# Designing a minibinder for Bradyrhizobium phosphoglycolate phosphatase

Target, Bradyrhizobium phosphoglycolate phosphatase: MDPNFNNHEQTYRATTALGSRMKSAIVFDWNGTLLDDANAVLQTVNAILSRFSRATVDMQRFREEFELPLSVLYRNLDMSEDEVEVVHSNDSAIFHDTYESLASKALLRKGARNILLAAHRQAVQTVILSNHIVEPIRVQVRRLGIKSCVTEILAFESRATQFRSMSKEDRLRLYMQANDLSVERTVVVGDMPIETEIARNLGLISVSITGGFVSESRLRAARPDYMIHDHHDLVPILQKHRILN

Starting binder: MTKEEVLKEIDEILEEILKVSDSPPMREGYKRDRDILKESVEKGDISDVLFLFFKAYMSTGGPPAGEKPDHVLYWDLLFLVFDYLKEEEEKEEQ

Predicted structure:
């Protein structure tokens, strides 16, 4: 590597305005954003509600009340603290019987494959950013045939404690520094308010997508730079910010 | 680690979890998940661990810092078993 690569008077700024010193990226959340698994989670929650003789909820109510940890969601749906405690003693079987069977068949959200392929063809980084464990995500990425289109998965990987205590925001910050990602040409796409907050704190472009785990009104309350309804709507935003051609 | 060492450590971590968990339903859930994890080790089958990661992710919001002591230990338990099974998977591919 040339130690004088940082010379401002030189090549990349003066000749092309290409931004060749800094790279572009699209950062996606996984669950509910790229993976269309909101129904799998809804059905699992409804199976739990039914176990306690409670009426099921529809997707609209689910998105209005959804929170992590799920204990908060259960309380928002009027489960008592004692009932929430009992869920843990029994939820492994319900998750296995309901979530696993549905999620193993879950598709990518509309337009997600098109964006990943377009970014791949244009050598734009596509990064999955998640609080989930990396290996379940890798299994799904392989199943869906998008492994070659995903640059990196930033998620929890092992017992390495310094990375386990690191927030989604910290993981993205470090990745951007290590890869010289341009804040002006990096977008964060997510289906929860946290992605908007991460983008704001890092000076990045925020895009909220509806149709995941959280209602449109709650997404708007976080004040993202853009709202979309499927990933096809992402194309003009990426073009406006010179992330894609 | 050997299979026998992992099975022993699973039991030791569960004992630590039970020392700090005073909720009867939580204690029963941890015991049930311990049995699932021991079976996964015996069979050399990682699939139940992968799905328990998702359940734990939804139940806690992800591997946390500063959460309740039993939740921290539960994550240690899941990673212990995951790491063992990944190493065994890599050996089988040789």
């Amino acid at each position: 590597m040339d130690p004088n690569f940082n010379n401002h008077e030189q090549t990349y700024r003066a000749t092309t305005a290409l931004g060749s010193r800094m790279k572009s990226a699209i950062v996606f959340d996984w669950n509910g954003t790229l993976l269309d698994d909101a129904n799998a989670v809804l059905q699992t929650v409804n199976a739990i509600l039914s176990r306690f003789s409670r009426a099921t909820v529809d997707m609209q109510r689910f998105r209005e009340e959804f929170e992590l940890p799920l204990s908060v969601l259960y309380r928002n749906l009027d489960m008592s603290e004692d009932e929430v405690e009992v869920v843990h003693s029994n939820d492994s079987a319900i998750f296995h019987d309901t979530y696993e069977s549905l999620a193993s068949k879950a598709l990518l959200r509309k337009g997600a494959r098109n964006i990943l392929l377009a970014a791949h063809r244009q050598a734009v980084q596509t990064v999955i950013l998640s609080n989930h464990i990396v290996e379940p995500i890798r299994v799904q990425v392989r199943r869906l045939g998008i492994k070659s289109c995903v640059t990196e998965i930033l998620a929890f990987e092992s017992r390495a404690t310094q990375f386990r205590s690191m927030s989604k925001e910290d993981r993205l910050r470090l990745y951007m520094q290590a890869n010289d990602l341009s804040v002006e040409r990096t977008v964060v796409v997510g289906d929860m308010p946290i992605e908007t907050e991460i983008a704001r704190n890092l000076g990045l472009i925020s895009v909220s997508i509806t149709g995941g785990f959280v209602s449109e009104s709650r997404l708007r309350a976080a004040r993202p730079d853009y709202m979309i309804h499927d990933h096809h709507d992402l194309v003009p935003i990426l073009q406006k910010h010179r992330i894609l051609n | 680690m050997t299979k026998e060492e992992v099975l022993k450590e699973i039991d030791e971590i569960l004992e630590e979890i039970l020392k700090v968990s005073d909720s009867p339903p939580m204690r029963e859930g941890y015991k049930r998940d311990r049995d699932i994890l021991k079976e996964s080790v015996e069979k050399g089958d990682i699939s139940d661990v992968l799905f328990l990661f998702f359940k734990a992710y939804m139940s806690t919001g992800g591997p946390p810092a500063g959460e309740k002591p039993d939740h921290v230990l539960y994550w240690d338990l899941l990673f212990l078993v995951f790491d063992y099974l990944k190493e065994e998977e890599e050996k089988e591919e040789q």

All structures and outcomes here are computed predictions, not experimental measurements.

## 1. F51E

Problem: With the starting binder as the baseline, what does F51E in its helix 3 do?

Solution: The design ranks far higher and becomes the baseline. F51 rests against target H96; glutamate keeps that contact and adds a hydrogen bond to it. The bond may help, but E51 also approaches the like-charged target E100, so the contacts leave the size of the gain unexplained.

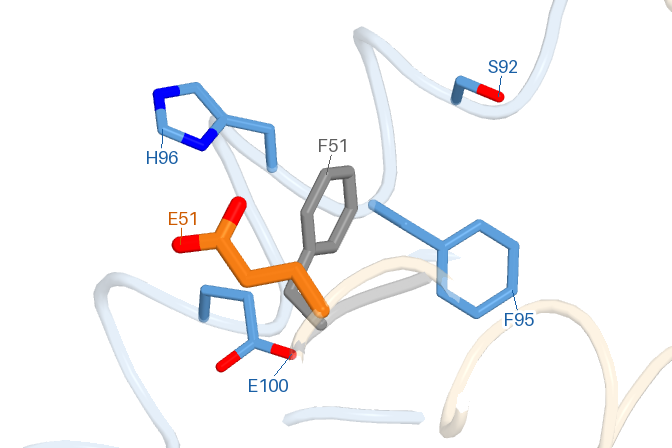
F51E beside target H96 and E100, with the old side chain gray, the new one orange and target residues blue. Here and below, any dashes link polar atoms that lie close in one sampled model; the description keeps to bonds found in a majority of the models.

## 2. F82H

Problem: How does F82H, in binder helix 4, compare?

Solution: Computed binding is essentially unchanged, and the baseline stays. Either ring lies against target E135. A new salt bridge from binder D76 to target R159 brings no net gain.

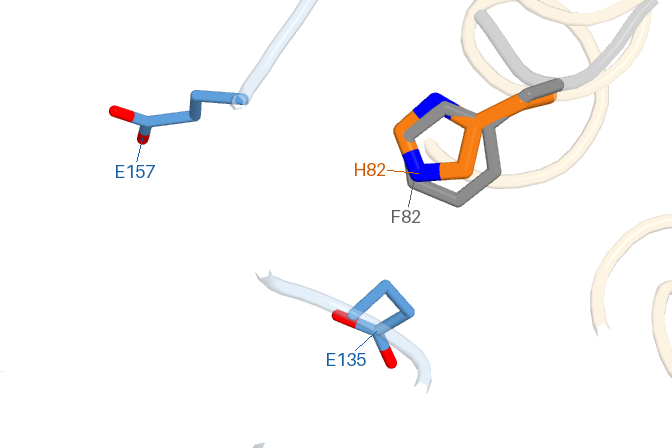
F82H with target E135 and E157.

## 3. E51H+K55F+P63S

Problem: What follows from E51H+K55F+P63S, in binder helix 3 and the next loop?

Solution: Computed binding goes down sharply. H51 still hydrogen-bonds to target H96, but F55 cannot replace lysine's salt bridge to target D91 or hydrogen bond to S92. S63 gives up proline's contacts with target I133 and F156. Either loss could matter.

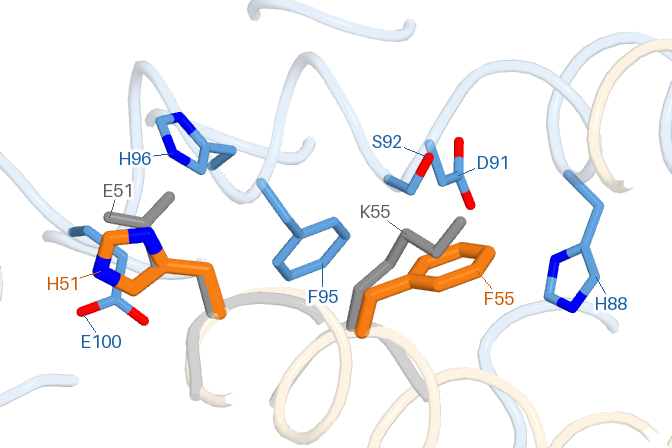
K55F and E51H with target D91, S92 and H96.

## 4. F53Y+F54A+Y57F

Problem: How does binder helix 3 take F53Y+F54A+Y57F?

Solution: The design ranks far lower, with no reliable placement on the target. In the baseline, F53 meets target I133 and P136, F54 meets F95, Y99 and H132, and Y57 meets L68, N131 and H132. Removing the ring at 54 is a plausible cause, though the swaps cannot be separated.

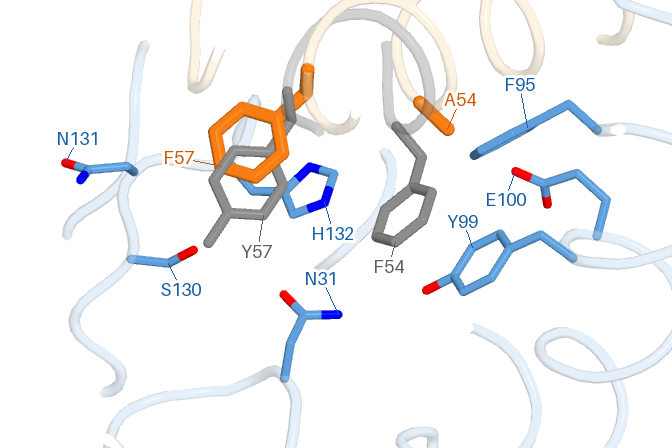
F54A and Y57F with target F95, Y99, N131 and H132.

## 5. L50I

Problem: What is the effect of L50I in binder helix 3?

Solution: The swap is predicted to diminish binding. Leucine touches target E135 and P136, while isoleucine keeps only P136. Branching nearer the backbone probably suits this spot less well.

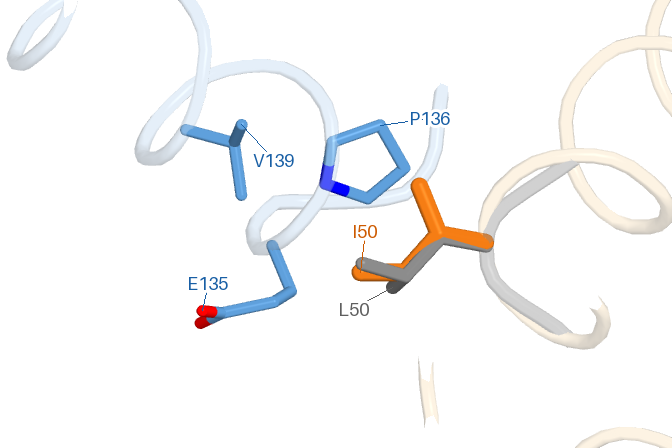
L50I with target E135, P136 and V139.

## 6. D33N+F82Y

Problem: Where does D33N+F82Y, in binder helices 2 and 4, rank?

Solution: It ranks much lower. N33 loses aspartate's hydrogen bond to target S92, and binder K55 loses its bonds to target D91 and S92. Y82 adds target I133 to its E135 contact. The disrupted polar cluster may outweigh that addition.

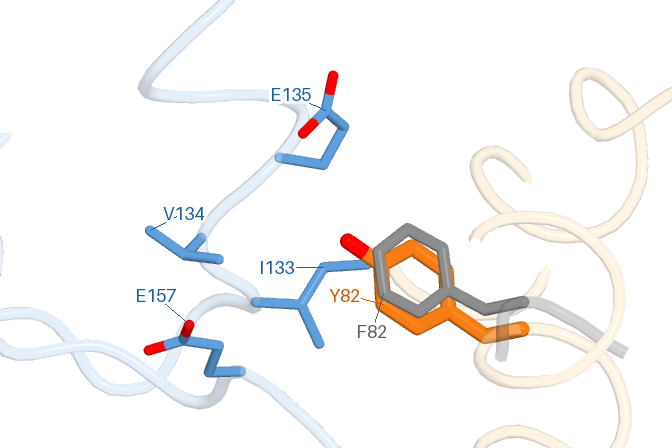
F82Y with target I133 and E135.

## 7. M58F+D76S

Problem: What does M58F+D76S do in binder helices 3 and 4?

Solution: Computed binding drops steeply. F58 keeps the backbone hydrogen bond to target L70 but trades L68 for V41 and Y99. S76 forfeits the salt bridge to target R164, and binder D33 lets go of target S92. Both the rigid ring and the missing charge are suspects.

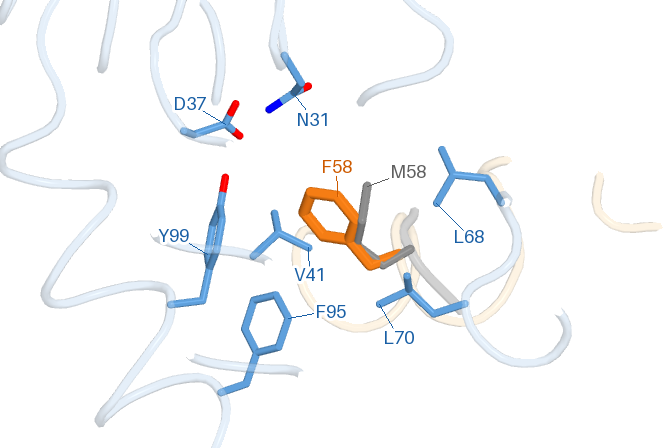
M58F with target V41, L68, L70, F95 and Y99.

## 8. F54V+P63E

Problem: How does F54V+P63E, in binder helix 3 and the following loop, fare?

Solution: The pair is predicted to diminish binding greatly. V54 keeps target Y99 and H132 and picks up E100 and P136, but loses F95. E63 abandons target I133 and F156, only grazing N131. Both swaps remove hydrophobic contact, a likely cost.

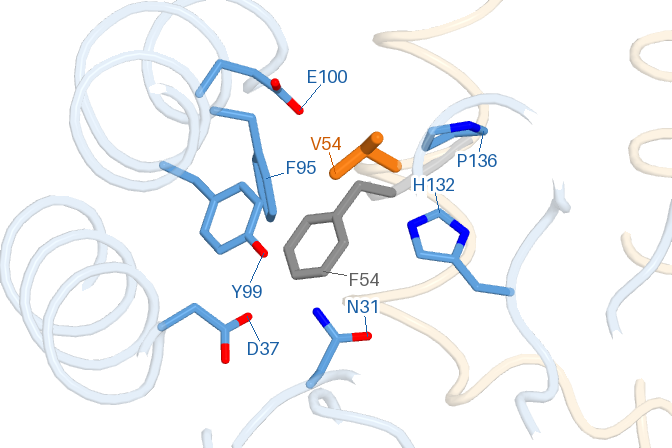
F54V with target F95, Y99, H132 and P136.

## 9. Y57S

Problem: What happens with Y57S in binder helix 3?

Solution: Computed binding goes far down. Tyrosine spans target L68, N131 and H132, whereas serine reaches only H132. Binder K55 also loses its salt bridge to target D91. The large ring probably helps seat the whole helix.

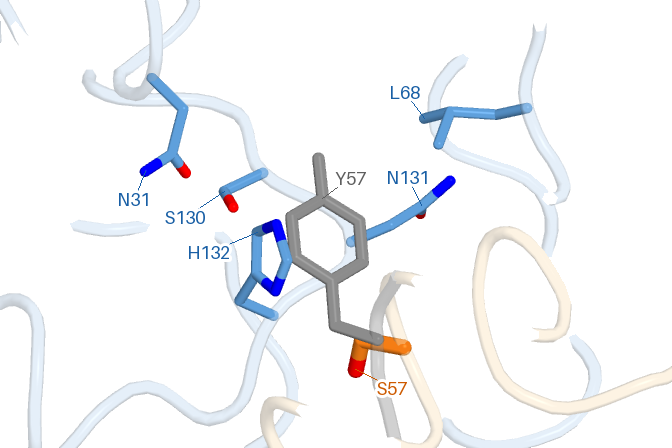
Y57S with target L68, N131 and H132.

## 10. P25Y+F54K

Problem: How does P25Y+F54K, in binder helices 2 and 3, compare?

Solution: It ranks far lower, and its binding position is uncertain. P25 normally sits against target E85 and V86, and F54 against F95, Y99 and H132. A charged lysine seems ill suited to that aromatic patch, but P25Y may share the blame.

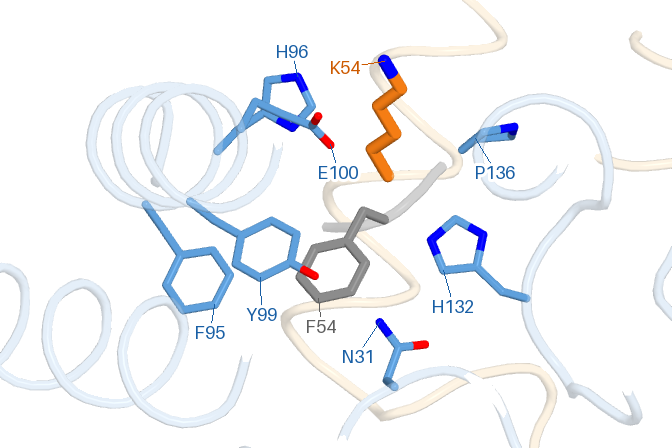
F54K with target F95, Y99 and H132.

## 11. I13V+L52D

Problem: What comes of I13V+L52D in binder helices 1 and 3?

Solution: The design ranks much lower, with no trustworthy docking arrangement. I13 has no lasting target contact and L52 only brushes target S92, so lost contacts explain little. Aspartate, charged and poor at forming helices, may unsettle the binder itself.

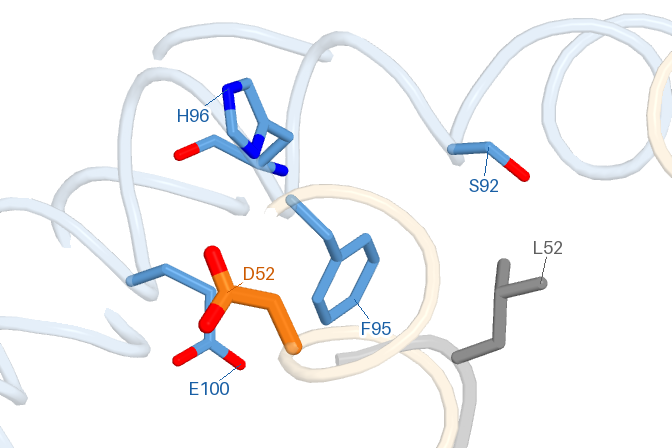
L52D laid onto the baseline's pose, with target S92, F95 and H96.

## 12. V6A+E51F+F82H

Problem: What does V6A+E51F+F82H do across binder helices 1, 3 and 4?

Solution: Computed binding goes up, making this the baseline. F51 gives up the hydrogen bond to target H96 but lies along S92, F95, H96 and E100 without charge repulsion. H82 keeps target E135, and position 6 stays off the interface. Since F51E alone gave a large gain and F82H alone none, the benefit seems to depend on the combination; the contacts do not show how.

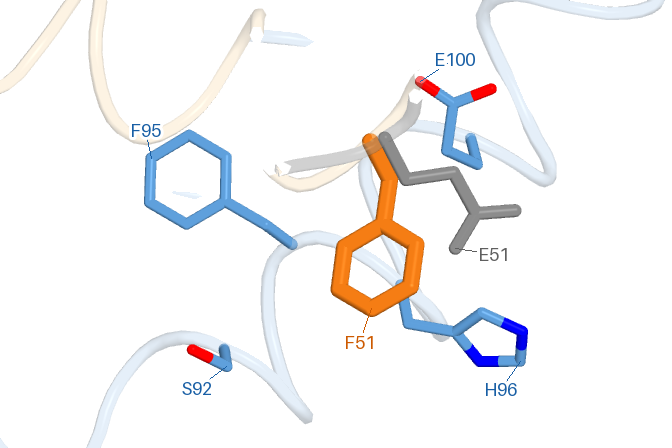
E51F with target S92, F95, H96 and E100.

## 13. R32Q+A65G

Problem: How does R32Q+A65G, in binder helix 2 and the loop after helix 3, fare?

Solution: The pair is predicted to boost binding and is carried forward. Q32 keeps arginine's hydrogen bond to the target S89 backbone but drops the one to N90. Position 65 holds no target contact before or after. Binder I46, L50 and K55 newly reach target E135, V139 and H88, respectively, suggesting a small repositioning that cannot be credited to either swap.

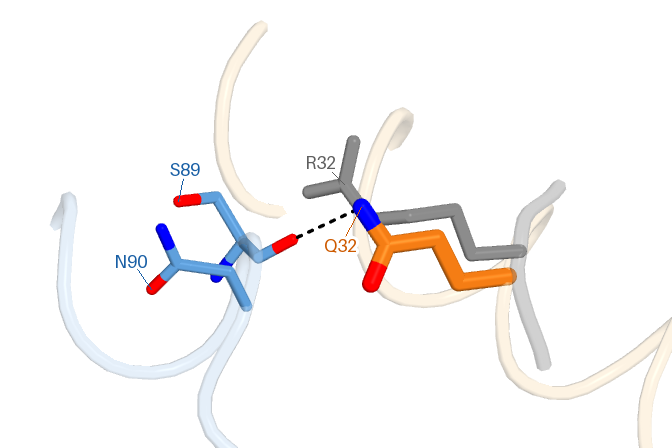
R32Q with target S89 and N90.

## 14. P25L+D33P+L80A

Problem: Where does P25L+D33P+L80A, in binder helices 2 and 4, rank?

Solution: It ranks lower. L25 retains target E85 and V86, but P33 loses the hydrogen bond to target S92, and neighbouring Q32 loses its bond to target S89. Proline may distort the helix here. A80 also draws back from target R159.

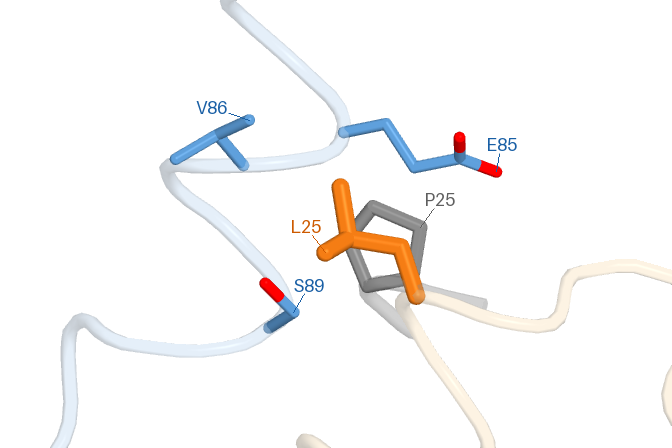
P25L with target E85, V86 and S89.

## 15. I46V+F54Y+L80H

Problem: What is the effect of I46V+F54Y+L80H in binder helices 3 and 4?

Solution: Computed binding goes down. Y54 keeps phenylalanine's target neighbours, V41, F95, Y99 and H132, though its hydroxyl may be awkward to bury. V46 loses target E135 and H80 loses target R159. No single cause can be picked out.

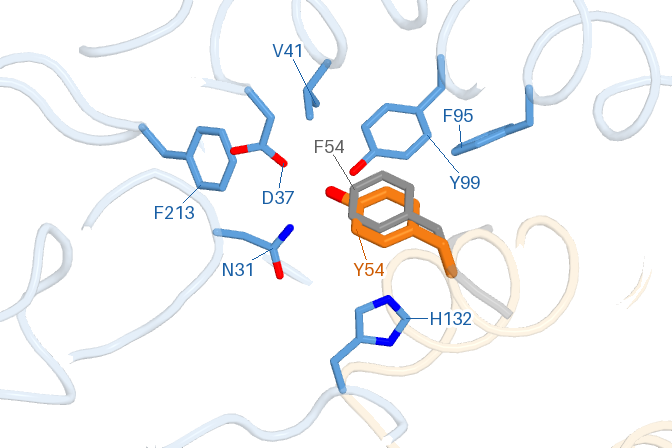
F54Y with target V41, F95, Y99 and H132.

## 16. L80F

Problem: What does L80F alone do in binder helix 4?

Solution: The ranking holds about level, so the baseline stays. F80 only skims target R159, where leucine rests against it, and salt bridges from binder E9 and D76 to R159 disappear. These contacts appear dispensable.

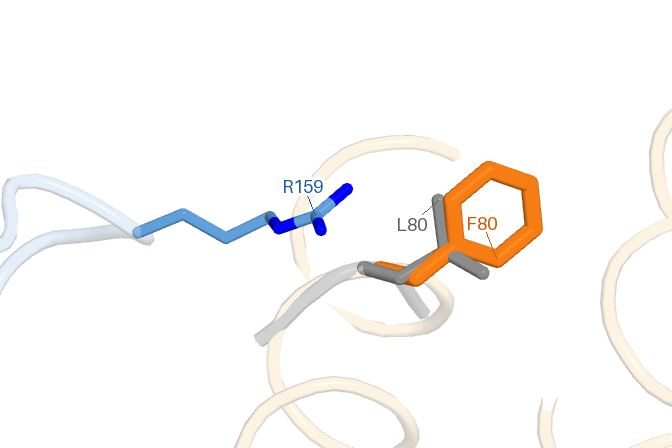
L80F with target R159.

## 17. I13V

Problem: How does I13V, in binder helix 1, fare on its own?

Solution: Computed binding hardly moves, and the baseline stands. Both side chains merely graze target R159. This tolerance points to L52D as the problem in design 11, although the baseline was different then.

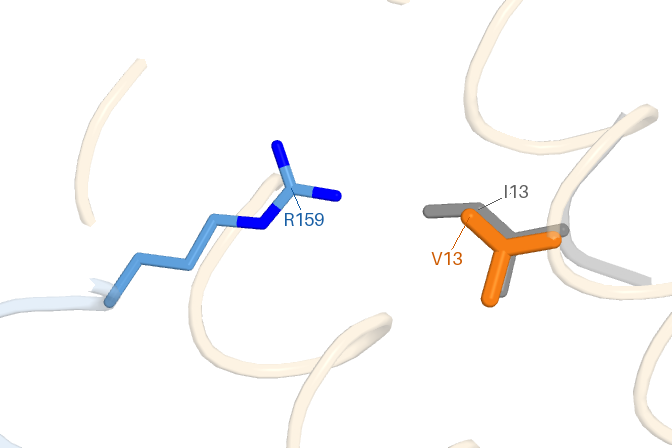
I13V with target R159.

## What this target wants

The best binder is design 13, which ranks far higher than the start, has a confidently predicted interface and carries V6A+R32Q+A65G+F82H.

Final binder: MTKEEALKEIDEILEEILKVSDSPPMREGYKQDRDILKESVEKGDISDVLFLFFKAYMSTGGPPGGEKPDHVLYWDLLFLVHDYLKEEEEKEEQ

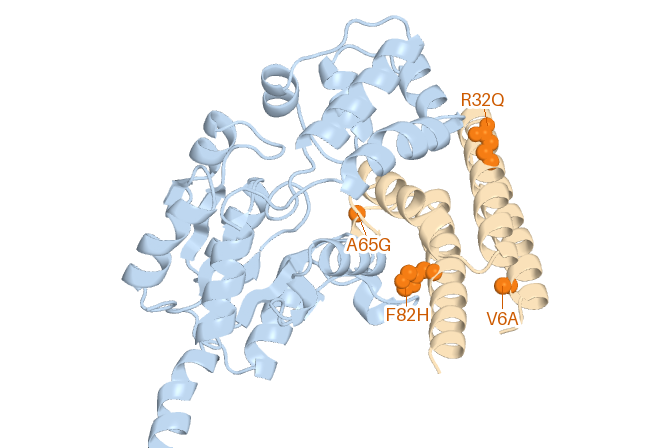
The final complex, with the target pale blue, the binder pale orange and side chains that differ from the start as orange spheres.

The predictions favor binder helix 3 as the core of the interface. Single swaps support a large ring at 57, against target N131 and H132, and leucine at 50, against target E135 and P136. Combined swaps suggest keeping F54 among target V41, F95, Y99 and H132, and flexible M58 beside target L68 and L70. Position 51, facing target H96, can take glutamate or phenylalanine, depending on context.

Around this core, the favored designs keep P63 against target F156 and a set of polar partners: K55 with target D91, D33 with target S92, and D76 with target R164. Evidence for these also comes from combined swaps. Binder positions 13, 80 and 82 tolerate valine, phenylalanine and histidine, respectively.

The predictions argue against shrinking the rings at binder 54 and 57, placing charge at 52 or 54, putting proline at 33, or stripping the charges from 55 and 76.